The target is a bacterial DUF190 domain-containing protein.

Target sequence: MDDAATLGQLEELAQRLGITVRYETLKGDGFPHSGGFCRIHGQDVVIINKKATGMEKMHVIIDALKRYDLSQVYILPSLRELLDVKNGQ

Starting nanobody sequence: QVQLQESGGGLVQPGGSLRLSCAASGYIGTFVSANWVRQAPGEGREWVSGIVVRTGNTYYADSVKGRFTIARDNVKNTLYLLMDSLKSDDTAVYYCARIKRLGSTFKFEEYWGQGTQVTVSS

Computed backbone of the complex, before any changes:
């Protein structure tokens, strides 16, 4: 599975969980930021630097989703491995 | 004890239309999303469409964009999937699934219906 397809599947999972994924240009003083998880007005949001590489974007979403206990949610087998989710155990 | 029951499946010709329904019973509580997921014979499950309860935003898999429409009726506690321009590749068991967030924690639970068969004859 290529990086673009995997990123799309991660985004779909986040949407299904009610987590907002936003792409922004993130500025810094010579220190680029790929993004991260935050909570805005009680809503979980993952902000991703739209200038980040596909791999960096995937890592941002993966790291954000790992904050959750997803053991009771259906996850594609390939994503389950990426997210290190044990099936109902 | 949430229970979900799909209905509205059947046999249709390519190019035809169906409306699927998913009735919810028992205490529903606050769900974060309501979704349709399908499974074709011998395949894994494929998420089809979803609606995020808090925002009302709807989302669709690329394979169904422009052909399927998700809707809900909060009074009847019913989720719908309007399927137009059906193709043989849409043949599957269609499940409704709802995700509930457990309090303010980072835990989720997912509730599934029993499924309804959609068959698009070639």

All structures here are computed rather than measured, so every effect on binding is a prediction.

Problem: What happens when the binder's CDR3 takes three mutations, Phe106 to Tyr, Phe108 to Trp and Glu110 to Asp?

Solution: Predicted affinity decreases sharply, and the starting design remains the current lead. Originally, Phe106 rests against the target's Phe37, Arg67 and Tyr68, and Phe108 against its Leu17, Tyr68 and Leu70. Glu110 forms a salt bridge with target Arg16 and hydrogen bonds to the backbone of Gln72 and Tyr74. The variant cannot be placed reliably. Larger rings or a shorter acid may spoil the fit, but their effects cannot be separated.

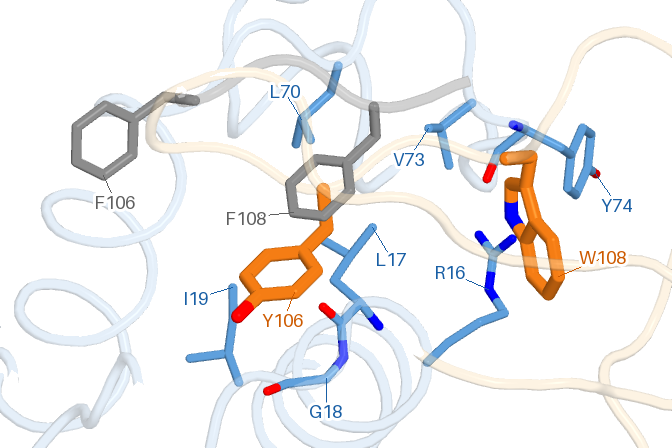
Phe106 to Tyr and Phe108 to Trp, overlaid on the earlier pose near target Leu17, Leu70 and Val73, with old side chains gray, new ones orange and target residues blue. In every panel, a dashed line is a polar contact in that particular model; the discussion ignores those that don't recur across predictions.

Problem: How does the binder respond to Phe108 to Val alone?

Solution: Predicted binding is essentially unchanged, so Phe108 stays. Valine keeps target Leu17 and trades Tyr68 and Leu70 for Val73. Elsewhere, binder Val32 and Ser104 pick up target Gly18 and Arg39, while binder Asn35 leaves target Arg16. This hydrophobic patch seems to accept a smaller nonpolar side chain.

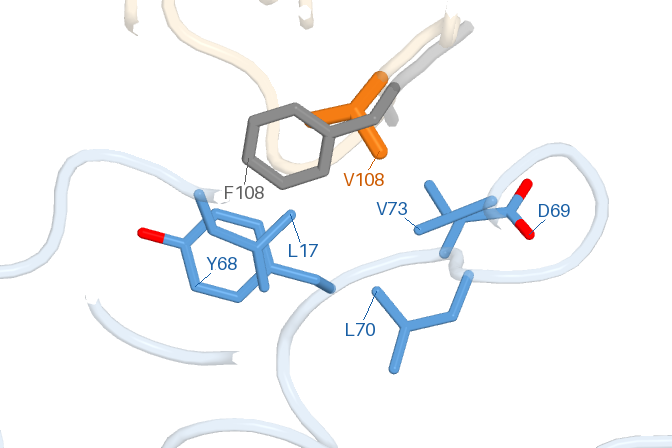
Phe108 to Val beside target Leu17, Tyr68, Leu70 and Val73.

Problem: What is the effect of Ser104 to Asn in the binder's CDR3?

Solution: The variant outperforms the current lead in silico and replaces it. Serine has no stable contact with the target, whereas asparagine just grazes Arg39 on a target strand. A longer polar side chain may suit that charged neighbor, although so faint a contact hardly explains the gain.

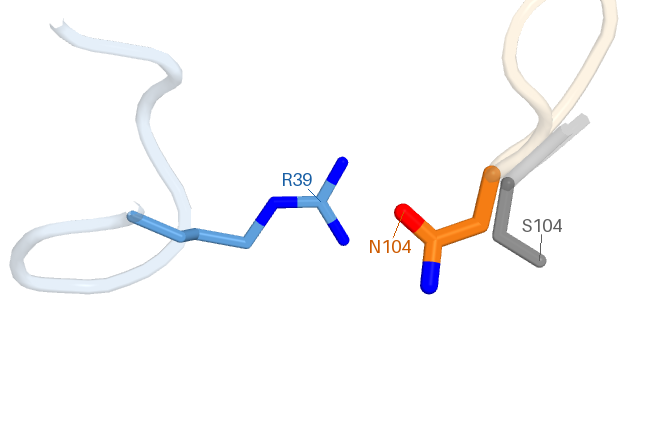
Ser104 to Asn next to target Arg39.

Problem: With Asn104 in place, what follows from changing binder Phe106 to Ile?

Solution: Predicted affinity increases, and Ile106 is carried forward. Isoleucine gives up the ring's contacts with target Phe37 and Arg67, keeps Tyr68, and now packs against Asp69 while preserving the main-chain hydrogen bond to it. A beta-branched residue favors an extended backbone, which may support this pairing with the target loop.

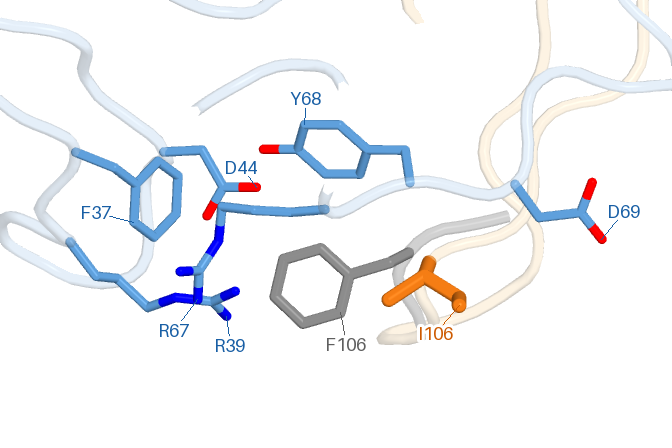
Phe106 to Ile among target Phe37, Arg67, Tyr68 and Asp69.

Problem: How does Tyr59 to Thr, in the binder's CDR2, fare?

Solution: Predicted binding is about the same, and the current lead stands. Tyrosine lies against Gln15 on a target helix, which the shorter threonine scarcely reaches. That packing apparently contributes little.

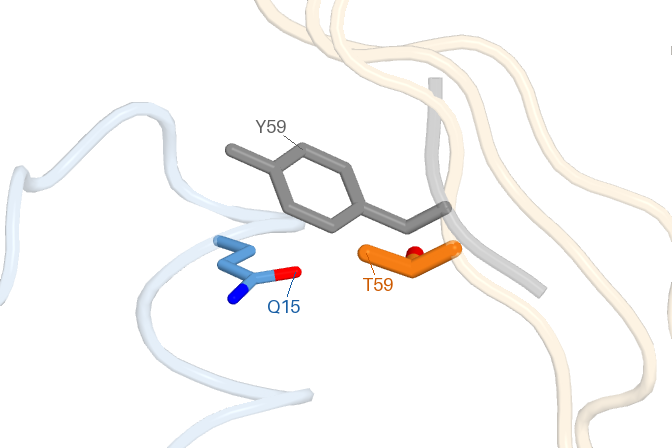
Tyr59 to Thr beside target Gln15.

Problem: What comes of combining Ile99 to Gln, Asn104 to Trp and Phe108 to Ile in CDR3?

Solution: The variant badly underperforms in silico and is dropped. Gln99 touches target Arg16 and Leu17, as isoleucine does, while Trp104 loses the faint contact with target Arg39. Ile108 exchanges target Leu70 for Val73 and adds a backbone hydrogen bond with Asp69. Binder Arg101 gains target Tyr68, but binder Arg54 loses its hydrogen bonds to target Thr20 and Gln43. A polar amide against leucine could be costly, though no single mutation can be blamed.

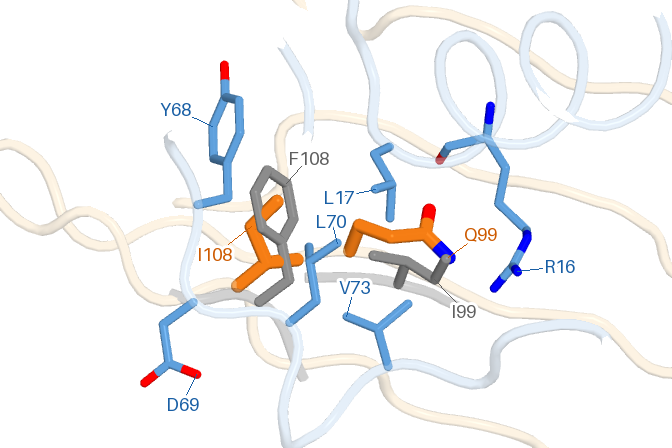
Phe108 to Ile and Ile99 to Gln near target Arg16, Leu17, Tyr68 and Val73.

Problem: Suppose the binder receives Tyr59 to Thr, Ile99 to Asp and Glu109 to Thr. What results?

Solution: Predicted binding is greatly reduced, and none of these is kept. In the current lead, Tyr59 meets target Gln15, Ile99 covers target Arg16 and Leu17, and Glu109 brushes target Gln72. The variant has no trustworthy pose. Since Thr59 alone is tolerated, suspicion falls on the other mutations, especially the charge introduced beside the target's nonpolar Leu17.

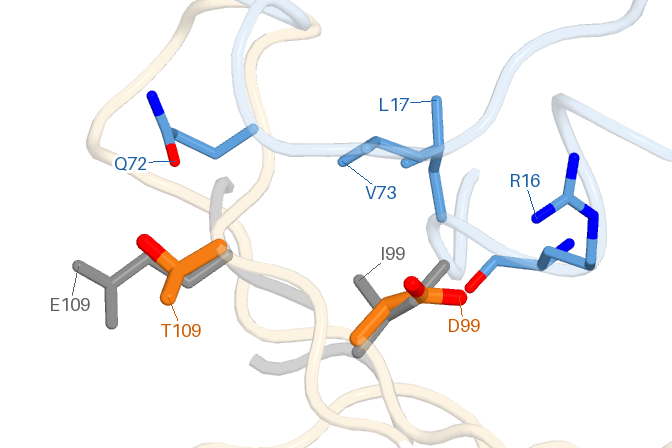
Ile99 to Asp and Glu109 to Thr, overlaid on the earlier pose near target Arg16, Leu17 and Gln72.

Problem: What does Ala34 to Met do in the binder's CDR1?

Solution: Predicted affinity decreases steeply, so the current lead is retained. Alanine makes no steady target contact, and the variant's placement is too uncertain to read. The larger side chain might alter the nanobody's own packing in this sequence, but the contacts offer no explanation.

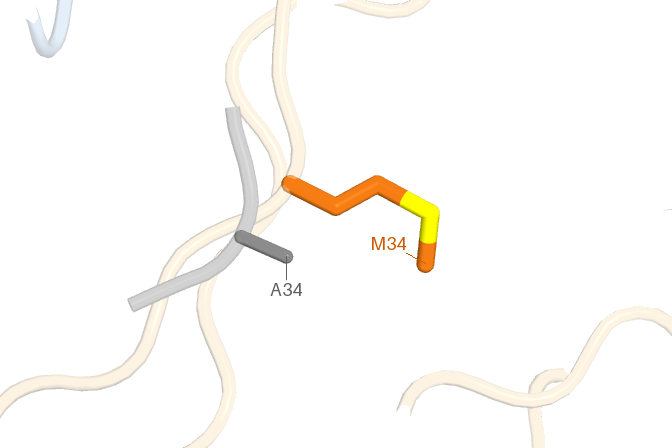
Ala34 to Met, with no target residue near enough to draw.

Problem: How do the binder mutations Ser33 to Tyr, Val52 to Ser and Ile99 to Tyr perform together?

Solution: They underperform in silico by a wide margin and are discarded. Ser33 normally sits against target Arg16 and hydrogen bonds to its backbone, Ile99 meets target Arg16 and Leu17, and Val52 skims target Gln15 and Gly18. No dependable complex emerges for the variant. Two bulky tyrosines plausibly crowd this end of the target helix, although neither is tested alone.

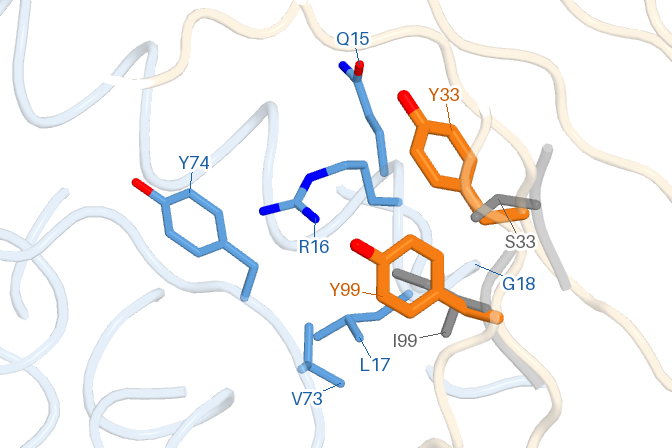
Ser33 to Tyr and Ile99 to Tyr, overlaid on the earlier pose near target Gln15, Arg16, Leu17 and Gly18.

Problem: What if binder Ile106 is shortened to Val?

Solution: Predicted affinity holds roughly level, and Ile106 stays. Valine retains the packing on target Tyr68 and the backbone hydrogen bond with Asp69, but no longer packs against Asp69. Binder Arg54 also loses its bond to target Thr20. The result fits the idea that branching and backbone pairing matter more here than reach.

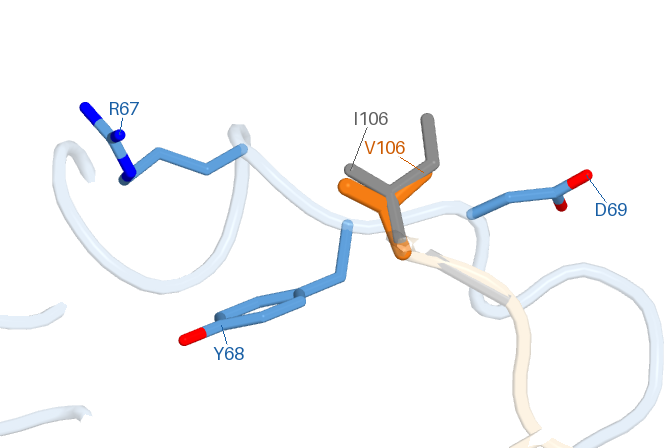
Ile106 to Val beside target Arg67, Tyr68 and Asp69.

Problem: Where does Thr30 to Gly, in CDR1, leave the binder?

Solution: Predicted binding is improved, and Gly30 joins the current lead. Neither residue engages the target steadily, and the only contact change is the loss of the hydrogen bond from binder Arg54 to target Thr20. The contacts do not account for the gain; glycine may let the loop adopt a less strained shape.

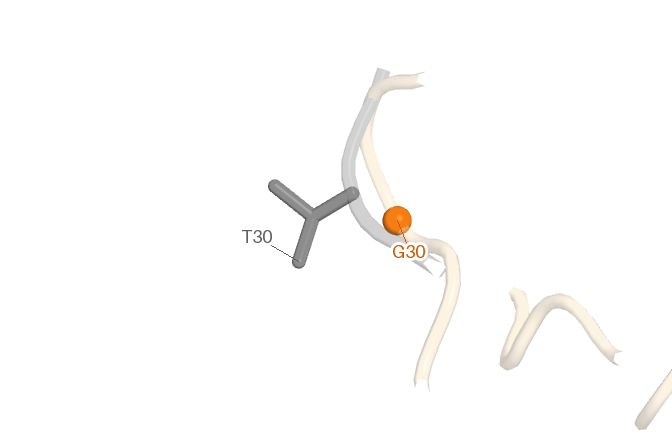
Thr30 to Gly, with no target residue within drawing range.

Problem: What is the consequence of Lys107 to Glu in the binder's CDR3?

Solution: Predicted binding is strongly reduced, so Lys107 is kept. Lysine rests against target Asp69, whereas glutamate brings a negative charge close to that acid. The pose shifts, breaking the backbone bond between binder Glu110 and target Gln72 and separating binder Trp112 from target Tyr74. Charge repulsion is the likely trigger.

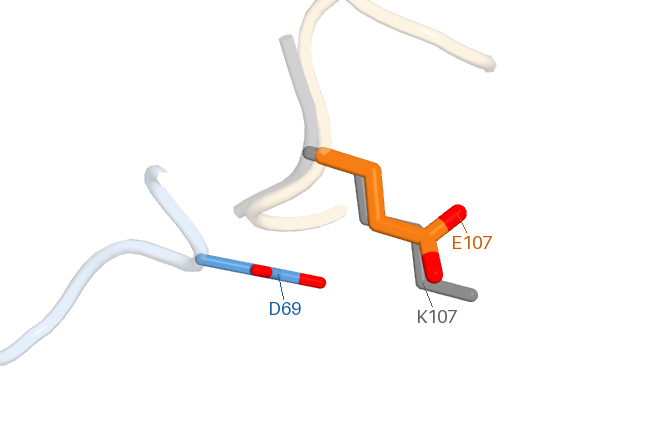
Lys107 to Glu next to target Asp69.

Problem: How does a binder with Ser33 to Arg, Tyr59 to Lys and Glu110 to Asp compare?

Solution: Its predicted affinity decreases drastically, and the current lead carries on. The original residues hold the target helix at Gln15 and Arg16, but the variant finds no convincing placement. New positive charges may repel target Arg16, and the shorter aspartate may fit poorly. Asp110 has now appeared in two poor variants, always with other mutations, so its own effect is uncertain.

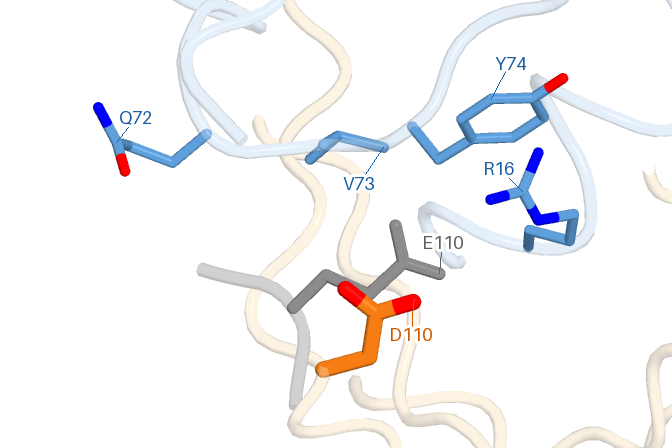
Glu110 to Asp, overlaid on the earlier pose near target Arg16, Gln72, Val73 and Tyr74.

Problem: What changes with Val32 to Ile in the binder's CDR1?

Solution: The variant underperforms in silico, and Val32 remains. Valine contacts target Leu17 and Gly18, while isoleucine keeps only Leu17. A new contact between binder Phe108 and target Val73 does not compensate. The extra carbon may fit less well where the target helix turns into a loop.

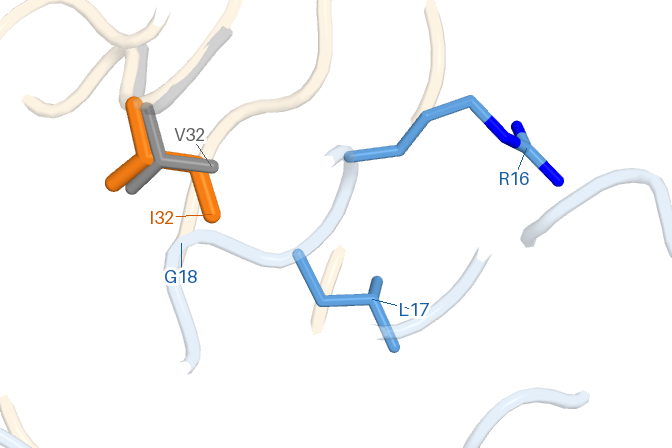
Val32 to Ile beside target Arg16, Leu17 and Gly18.

Problem: What happens when the binder combines Ala34 to Met, Arg54 to Pro and Glu110 to Met?

Solution: Predicted affinity increases, and all three mutations are adopted. Met34, like alanine, has no steady target contact. Pro54 gives up arginine's hydrogen bond to target Gln43 and only grazes Gly18. Met110 loses the salt bridge to target Arg16 and the bonds to the Gln72 and Tyr74 backbone, instead packing against Val73 and Tyr74.

The binder's framework also engages this loop more fully: Arg45 gains a backbone hydrogen bond with target Tyr74, and Trp47 leaves target Glu12 for Tyr74 and Leu76. Binder Tyr59 and Lys107 release target Gln15 and Asp69, respectively. Added hydrophobic packing may outweigh the lost polar bonds, but the credit belongs to the combination. Met34 alone sharply reduces predicted binding in an earlier lead, so its effect appears to depend on context.

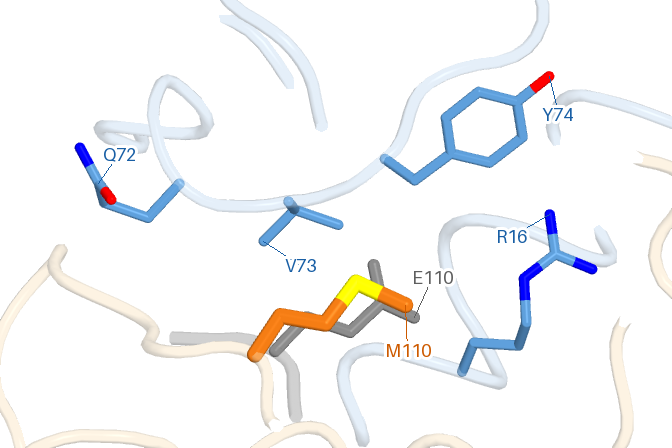
Glu110 to Met among target Arg16, Gln72, Val73 and Tyr74.

Problem: What do Ser33 to Tyr, Ile106 to Arg and Glu109 to Ser do to this binder?

Solution: Predicted binding is severely reduced, and the variant is set aside. Beforehand, Ser33 bonds to the backbone of target Arg16, Ile106 lies along target Tyr68 and Asp69, and Glu109 lightly touches target Gln72. Afterward, no pose is reliable. Tyrosine may crowd the helix, or arginine may be repelled by target Arg67, but neither explanation is isolated.

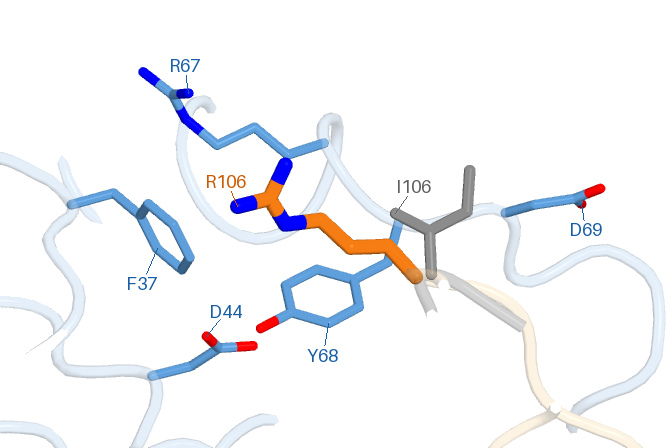
Ile106 to Arg near target Phe37, Asp44, Arg67, Tyr68 and Asp69.

The best design overall carries Thr30 to Gly, Ala34 to Met, Arg54 to Pro, Ser104 to Asn, Phe106 to Ile and Glu110 to Met. It far outperforms the start in silico, and its interface is modeled with confidence.

Final sequence: QVQLQESGGGLVQPGGSLRLSCAASGYIGGFVSMNWVRQAPGEGREWVSGIVVPTGNTYYADSVKGRFTIARDNVKNTLYLLMDSLKSDDTAVYYCARIKRLGNTIKFEMYWGQGTQVTVSS

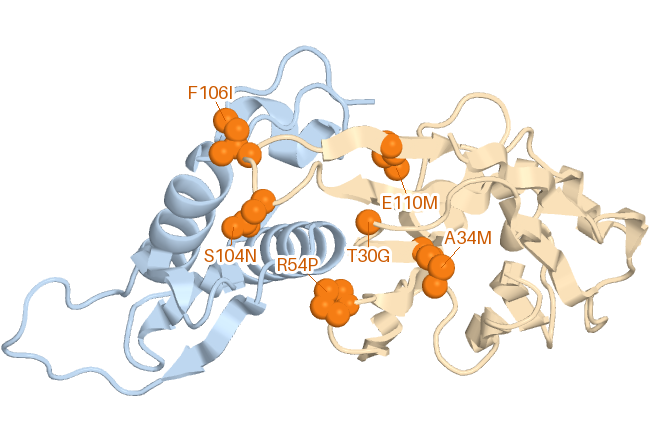
The whole final complex, with the target pale blue, the binder pale orange and side chains that differ from the start as orange spheres.

The predictions favor a binder that covers both the target's helix end at Arg16 and Leu17 and its loop from Tyr68 to Leu76. At the helix, they favor compact binder residues, Val32 and the hydrogen-bonding Ser33, alongside nonpolar Ile99. Along the loop, binder position 106 suits isoleucine or valine, with its backbone paired to target Asp69, and position 108 suits hydrophobic phenylalanine or valine. Binder Met110 and framework Arg45, Trp47 and Trp112 gather around target Tyr74, while binder Arg101 keeps a salt bridge to target Asp44. The binder's Gly30 and Asn104 help for reasons the contacts leave unclear, and Met34, Pro54 and Met110 are supported only as a set.

The predictions disfavor an acid at binder position 107 near target Asp69, isoleucine at 32, and Met34 introduced alone. More tentatively, since the evidence comes from combined mutations, they also disfavor bulky residues at 33, polar or charged ones at 99, arginine at 106 and aspartate at 110.